User: The target is a DUF4157 domain-containing protein from unclassified Chloroflexota.

Target sequence: MARPGRGYDRAVITAHRVHVVPRLRRIGRAMLIRDWLAITIGRDIWTWRALSDAELAHELEHVRQWQRYGPLFIPRYARASWRAARAGGHWYRDNAFEVAARAAAGG

Starting minibinder: SPKEQRKAQTREAKGTLETILGVGKALKAFLEKALKNAGNDSEKRKELKNEIFRITFFIVIVEELLEDVDEQLAQ

Computed backbone of the complex, before any changes:
């Protein structure tokens, strides 16, 4: 059965869960990734502290990306990082998926 | 009860984490094989090592999350 879609349904409602796991902060520091805050896997957002509204909006775009690509998001993300680095950019900041997530957060 | 609802959600998250861990490990193995086959191309080797580091960080995070989830389910 096809579900009728209003033009804004995806932009308004994205099912998700937020999990705050404070000890995750230590993994970022142990691996020298000090600015790490959160990782989105499927519709589950795992973070070491509470998220601001903008930070949540960023992760919700990753939820939508996971919804679109499923488990293949992992290699697609890796390829996007590689493409950004090969173009002379930053593997994270210039990754197309991260650009989209920052745009969803308003910048 | 709220406790049982939380456990059901945690079990769902566990299944997702287990699937994604497998995909992450498979990607890491692919990248390690590509690095072995890269020969003396220093730029390609540098890029592959960086990718391997990043997927390794992802794997470590997912493994820690699975430990946290297992602890919650054991309560």
């Amino acid at each position: 059965m096809a579900r009728p879609g209003r033009g804004y349904d995806r932009a308004v409602i994205t099912a998700h869960r937020v999990h705050v796991v404070p000890r995750l902060r230590r993994i970022g520091r142990a691996m020298l990734i000090r600015d790490w805050l959160a990782i989105t896997i499927g519709r589950d957002i795992w973070t070491w502290r509470a998220l601001s509204d903008a930070e949540l909006a960023h992760e919700l775009e990753h939820v939508r990306q996971w919804q679109r690509y499923g488990p293949l998001f992992i290699p697609r993300y890796a390829r996007a990082s590689w493409r950004a680095a090969r173009a002379g950019g930053h593997w994270y900041r210039d990754n197309a998926f991260e650009v989209a997530a920052r745009a969803a957060a308003g910048g | 009860s709220p406790k049982e609802q939380r456990k059901a959600q945690t079990r769902e998250a566990k299944g997702t984490l287990e699937t994604i861990l497998g995909v992450g490990k498979a990607l890491k193995a692919f990248l390690e094989k590509a690095l072995k086959n890269a020969g003396n191309d220093s730029e390609k080797r540098k890029e592959l090592k960086n990718e391997i580091f990043r997927i390794t960080f992802f794997i470590v995070i997912v493994e820690e999350l699975l430990e946290d989830v297992d602890e919650q389910l054991a309560q």

Advisor: Every structure and effect on binding described here comes from computation, not experiment.

User: Does the binder's R54E variant outperform the starting sequence?

Advisor: No, predicted binding is on par. Arginine and glutamate both rest against target W91, which suggests that this contact on the binder's second helix does not depend on charge.

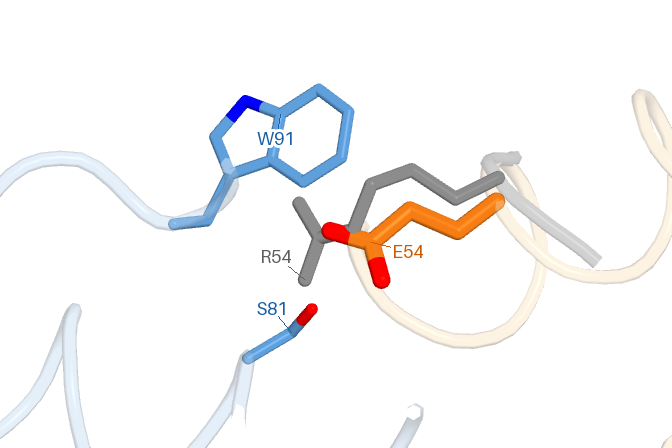
R54E beside target S81 and W91, with the old side chain gray, the new one orange and target residues blue. Each close-up shows one of several predicted models, with close polar atoms joined by dashes; the text counts only contacts that most of the models share.

User: Consider L17V. Does it raise, lower or preserve binding?

Advisor: It lowers predicted binding. Leucine on the first helix spans target I41 and W46, while the shorter valine reaches only W46. Binder F58 also loses contact with target I41, so this hydrophobic strand surface is probably less well covered.

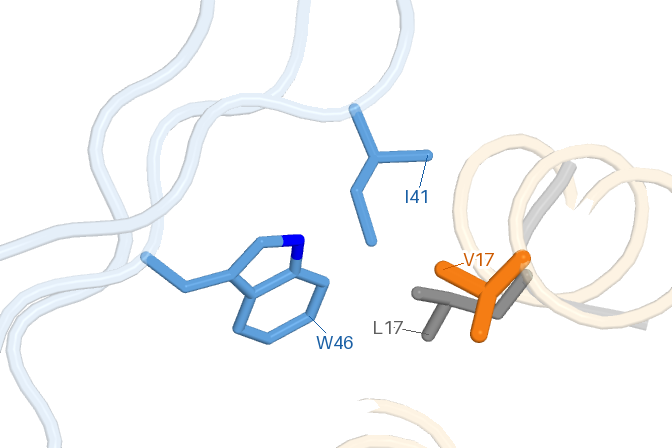
L17V with target I41 and W46.

User: Does L27I favor or disfavor binding?

Advisor: It disfavors binding in the model. Isoleucine keeps leucine's contact with target I74 and adds P75, but binder I20 and F58 lose target P71 and I41, respectively. Branching nearer the backbone may disturb the surrounding packing.

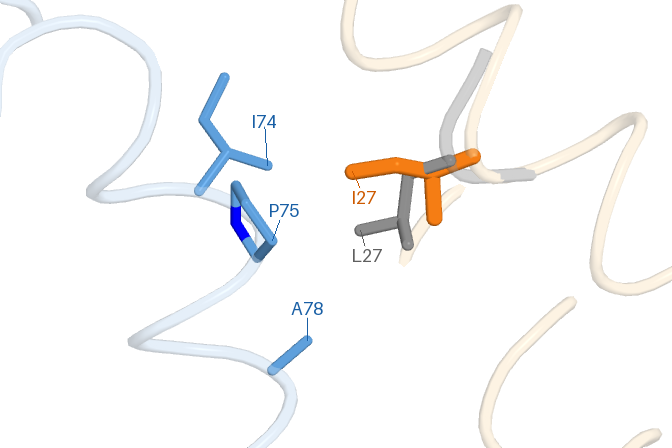
L27I with target I74, P75 and A78.

User: Should I prioritize E51A when choosing binders to make?

Advisor: There is no particular reason to, as predicted binding is about the same. Alanine gives up glutamate's hydrogen bond to the backbone of target W82 and makes no lasting contact, so that bond seems dispensable.

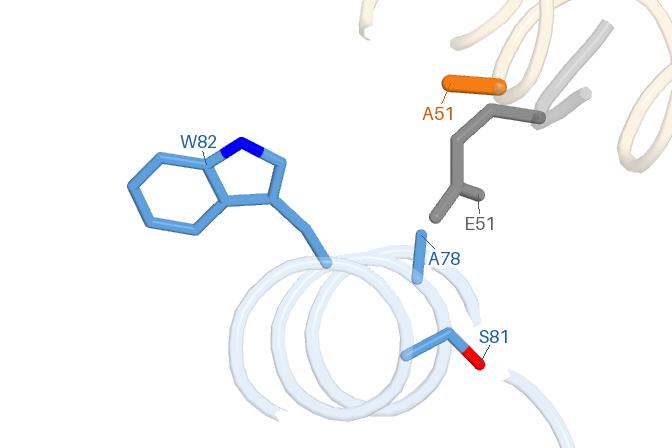
E51A near target A78, S81 and W82.

User: Would F57V strengthen the binder's grip?

Advisor: Yes, predicted binding is far stronger, and this variant becomes the parent sequence. On the second helix, phenylalanine presses against target I27, G28, M31, I33 and W36, whereas valine meets only M31. Elsewhere, a few contacts disappear and binder T16 gains one with target I41. The ring may crowd this patch, with a smaller hydrophobic side chain letting the binder settle better.

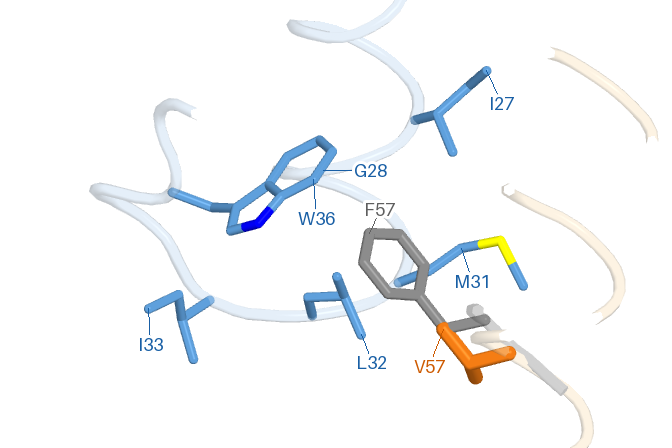
F57V among target I27, G28, M31, L32, I33 and W36.

User: Is the effect of L65V on affinity positive, negative or null?

Advisor: The predicted effect is strongly negative. Valine still touches target L24 and W46, but binder T16, L27 and E47 lose their packing against target I41, I74 and W82, respectively. A smaller side chain here may shift how the whole binder sits.

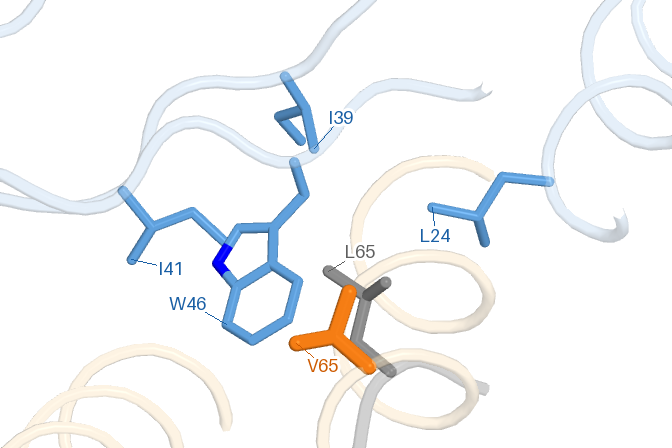
L65V with target L24, I39, I41 and W46.

User: Is it correct to say that V60E outperforms the parent sequence?

Advisor: No, the two are predicted to bind similarly. Valine lies against target M31, while glutamate finds no stable partner, suggesting that this contact contributes little.

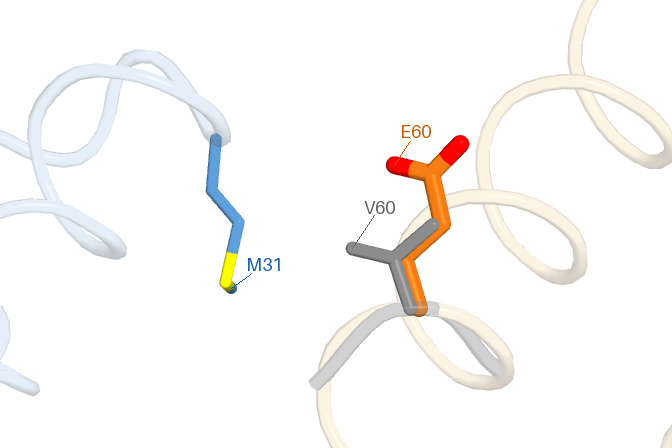
V60E beside target M31.

User: Does E47D raise, lower or preserve binding?

Advisor: It preserves computed binding. The shorter aspartate stays against target W82 but lacks glutamate's hydrogen bond to it, so this bond also appears optional.

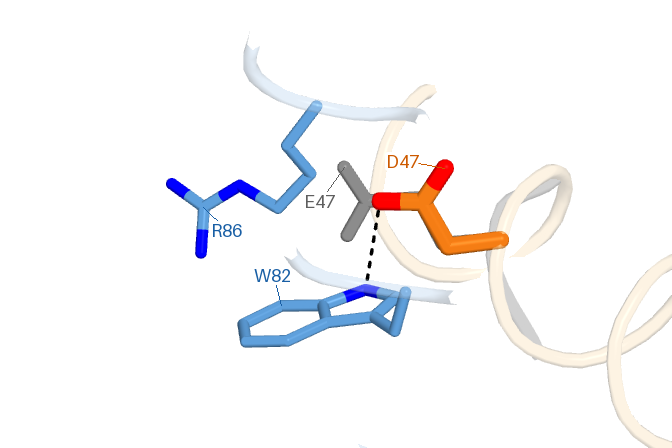
E47D near target W82 and R86.

User: Comment on whether A13L favors or disfavors binding.

Advisor: It is predicted to disfavor binding. Leucine keeps alanine's contact with target W46 and adds D44. However, binder E12 loses its salt bridges to target R17 and R43, and binder Q9 also leaves R17. The extra bulk probably displaces this part of the first helix, at a cost that a new hydrogen bond from binder T10 to target R17 does not repay.

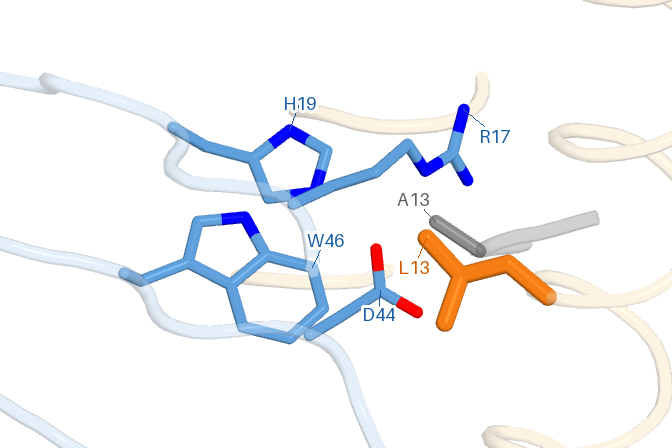
A13L with target R17, H19, D44 and W46.

User: Should E64D be a priority?

Advisor: No, deprioritize it, because expected binding falls. Both acids form a salt bridge and a backbone hydrogen bond with target R23, but only glutamate also lies against target I27. Its extra methylene seems to supply useful packing.

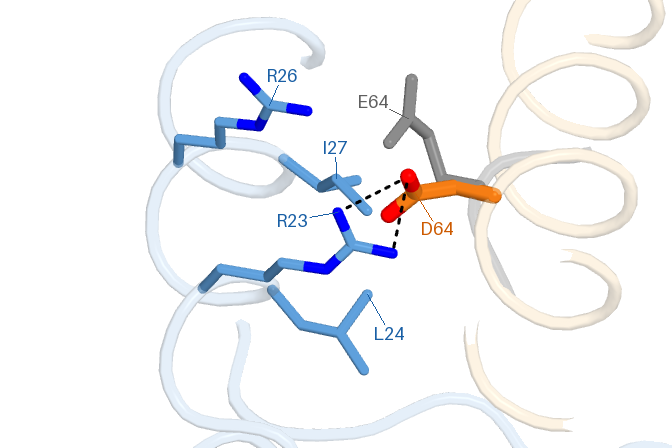
E64D with target R23, L24, R26 and I27.

User: Would F58I tighten the hold on the target?

Advisor: No, it greatly weakens the modelled grip. Phenylalanine bridges target I39 and I74, while isoleucine only grazes I39. The hydrogen bond from binder E51 to target W82 also goes. Hydrophobic character alone appears insufficient here without the ring's reach.

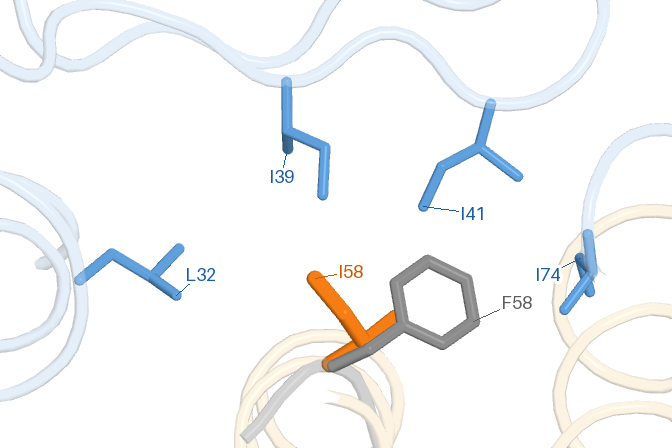
F58I among target L32, I39, I41 and I74.

User: Is the effect of E67D positive, negative or null?

Advisor: Essentially null for predicted affinity. Either acid only brushes target R23, so shortening the side chain probably leaves little to lose.

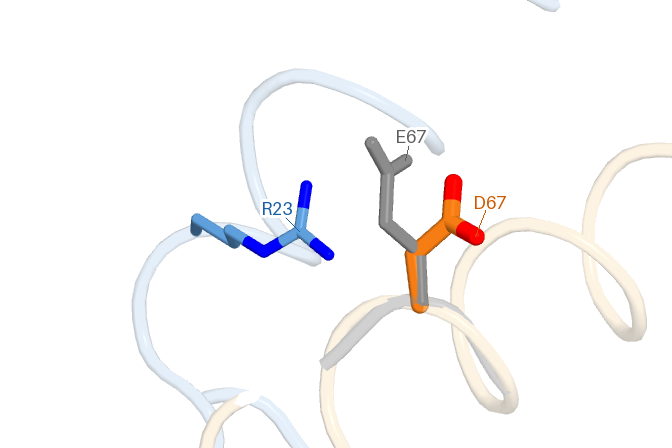
E67D beside target R23.

User: Does the T16K variant bind better than the parent sequence?

Advisor: No, it is predicted to bind far worse. Threonine sits against target I41, whereas lysine loses that contact and brings a positive charge close to target R43. Repulsion may unsettle the first helix, consistent with binder A13 and L27 losing target W46 and I74, respectively.

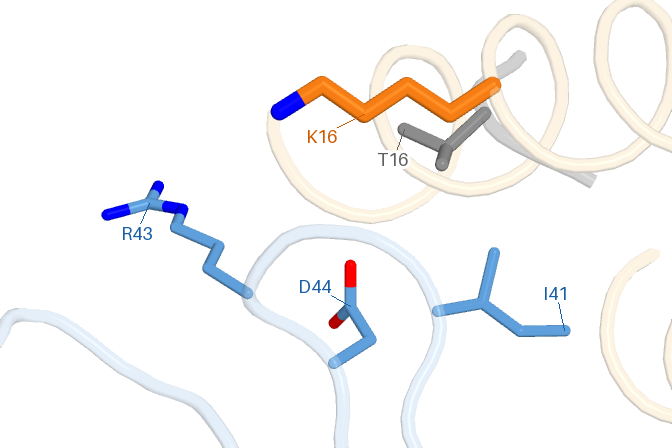
T16K with target I41, R43 and D44.

User: Consider I20A. Does binding rise, fall or hold?

Advisor: Predicted binding rises, and I20A joins F57V in the parent sequence. Isoleucine contacts target I41, W66, P71 and I74, while alanine merely skims I41, W66 and I74. Binder T19 now reaches target P71, although binder L27 loses target I74. Removing bulk may let the first helix fit more comfortably, but the contacts alone do not explain the gain.

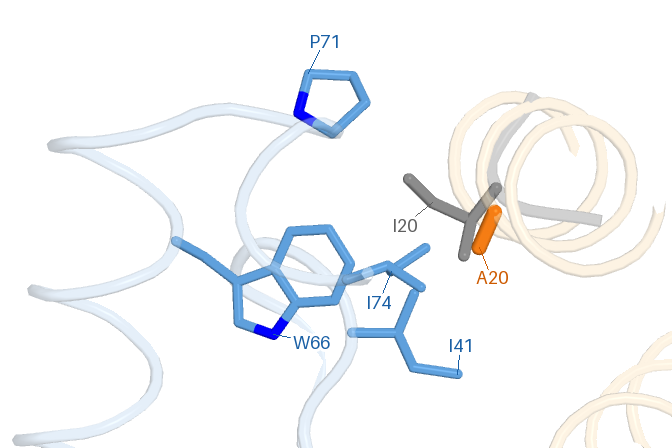
I20A among target I41, W66, P71 and I74.

User: Is L65I favorable or unfavorable for binding?

Advisor: Neither, according to the prediction. Isoleucine retains leucine's contacts with target L24 and W46, though binder D68 loses its salt bridge to target R23. Isoleucine branches like valine but matches leucine in size, so the L65V penalty more likely reflects lost volume than branching.

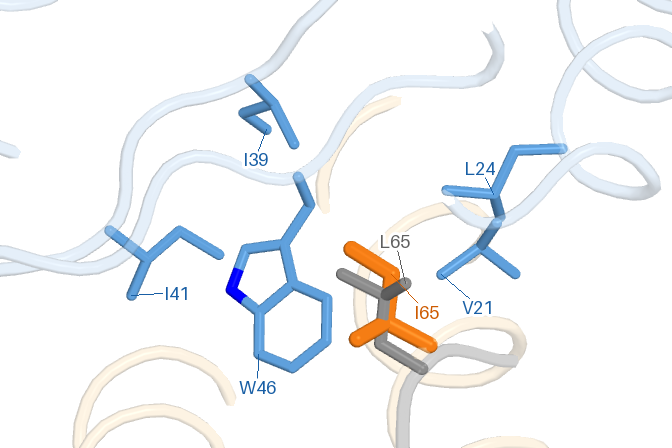
L65I with target V21, L24, I39, I41 and W46.

User: Should I put E67W ahead of other candidates?

Advisor: Nothing argues for it, since expected binding hardly changes. Glutamate has only a glancing contact with target R23, and tryptophan makes no persistent contact despite its size. Together with E67D, this suggests a peripheral position.

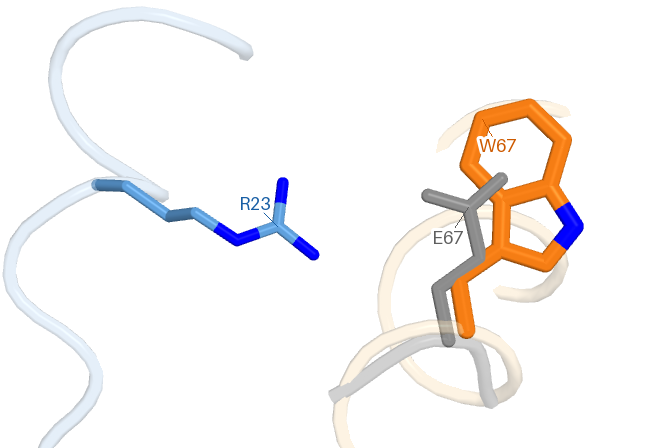
E67W near target R23.

User: Would E51L strengthen the grip?

Advisor: No, predicted binding stays roughly where it is. Leucine keeps the contact with target A78 and trades the hydrogen bond to the W82 backbone for packing against W82 and W91. With alanine also neutral in the starting sequence, this position seems tolerant.

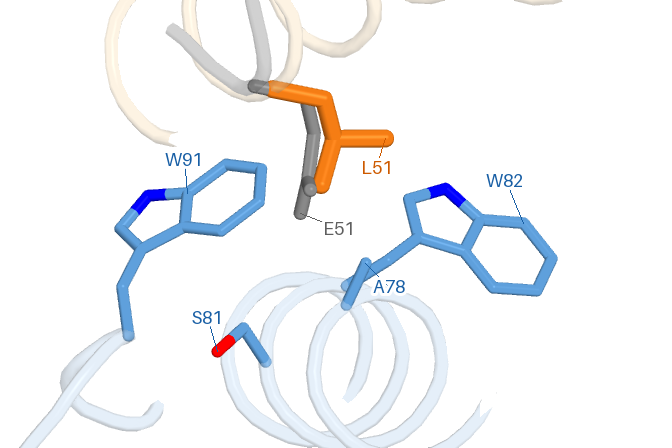
E51L with target A78, S81, W82 and W91.

User: Which design ranks best overall, and what does this target want from a binder?

Advisor: The best carries F57V and I20A. It is predicted to bind far better than the starting sequence, and its interface is modelled with confidence.

Final sequence: SPKEQRKAQTREAKGTLETALGVGKALKAFLEKALKNAGNDSEKRKELKNEIFRITVFIVIVEELLEDVDEQLAQ

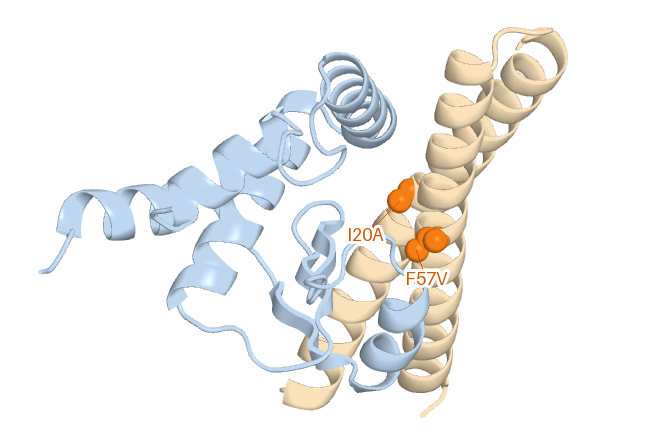
The final complex, with the target pale blue, the binder pale orange and the side chains changed by I20A and F57V as orange spheres.

The predictions favor a hydrophobic core with side chains sized to each site. Binder F58 appears to need its ring to span target I39, I41 and I74. Binder L17 covers target I41 and W46, and leucine or isoleucine at binder position 65 covers target L24 and W46. Smaller is preferred at binder positions 57 and 20, with valine against target M31 and alanine near target I41, even though both touch less of the target than the residues they replace.

Around that core, the predictions favor acids facing the target's arginines: binder E12 pairs with target R17 and R43, and binder E64 and D68 with target R23. Glutamate is preferred to aspartate at position 64. Binder A13 is best kept small, and T16 does far better than lysine near target R43.

Binder positions 47, 51, 54, 60 and 67 tolerate the mutations tried without a predicted gain. The changes to avoid are valine at 17 or 65, isoleucine at 27 or 58, extra bulk at 13, 20 or 57, a shorter acid at 64, and positive charge at 16.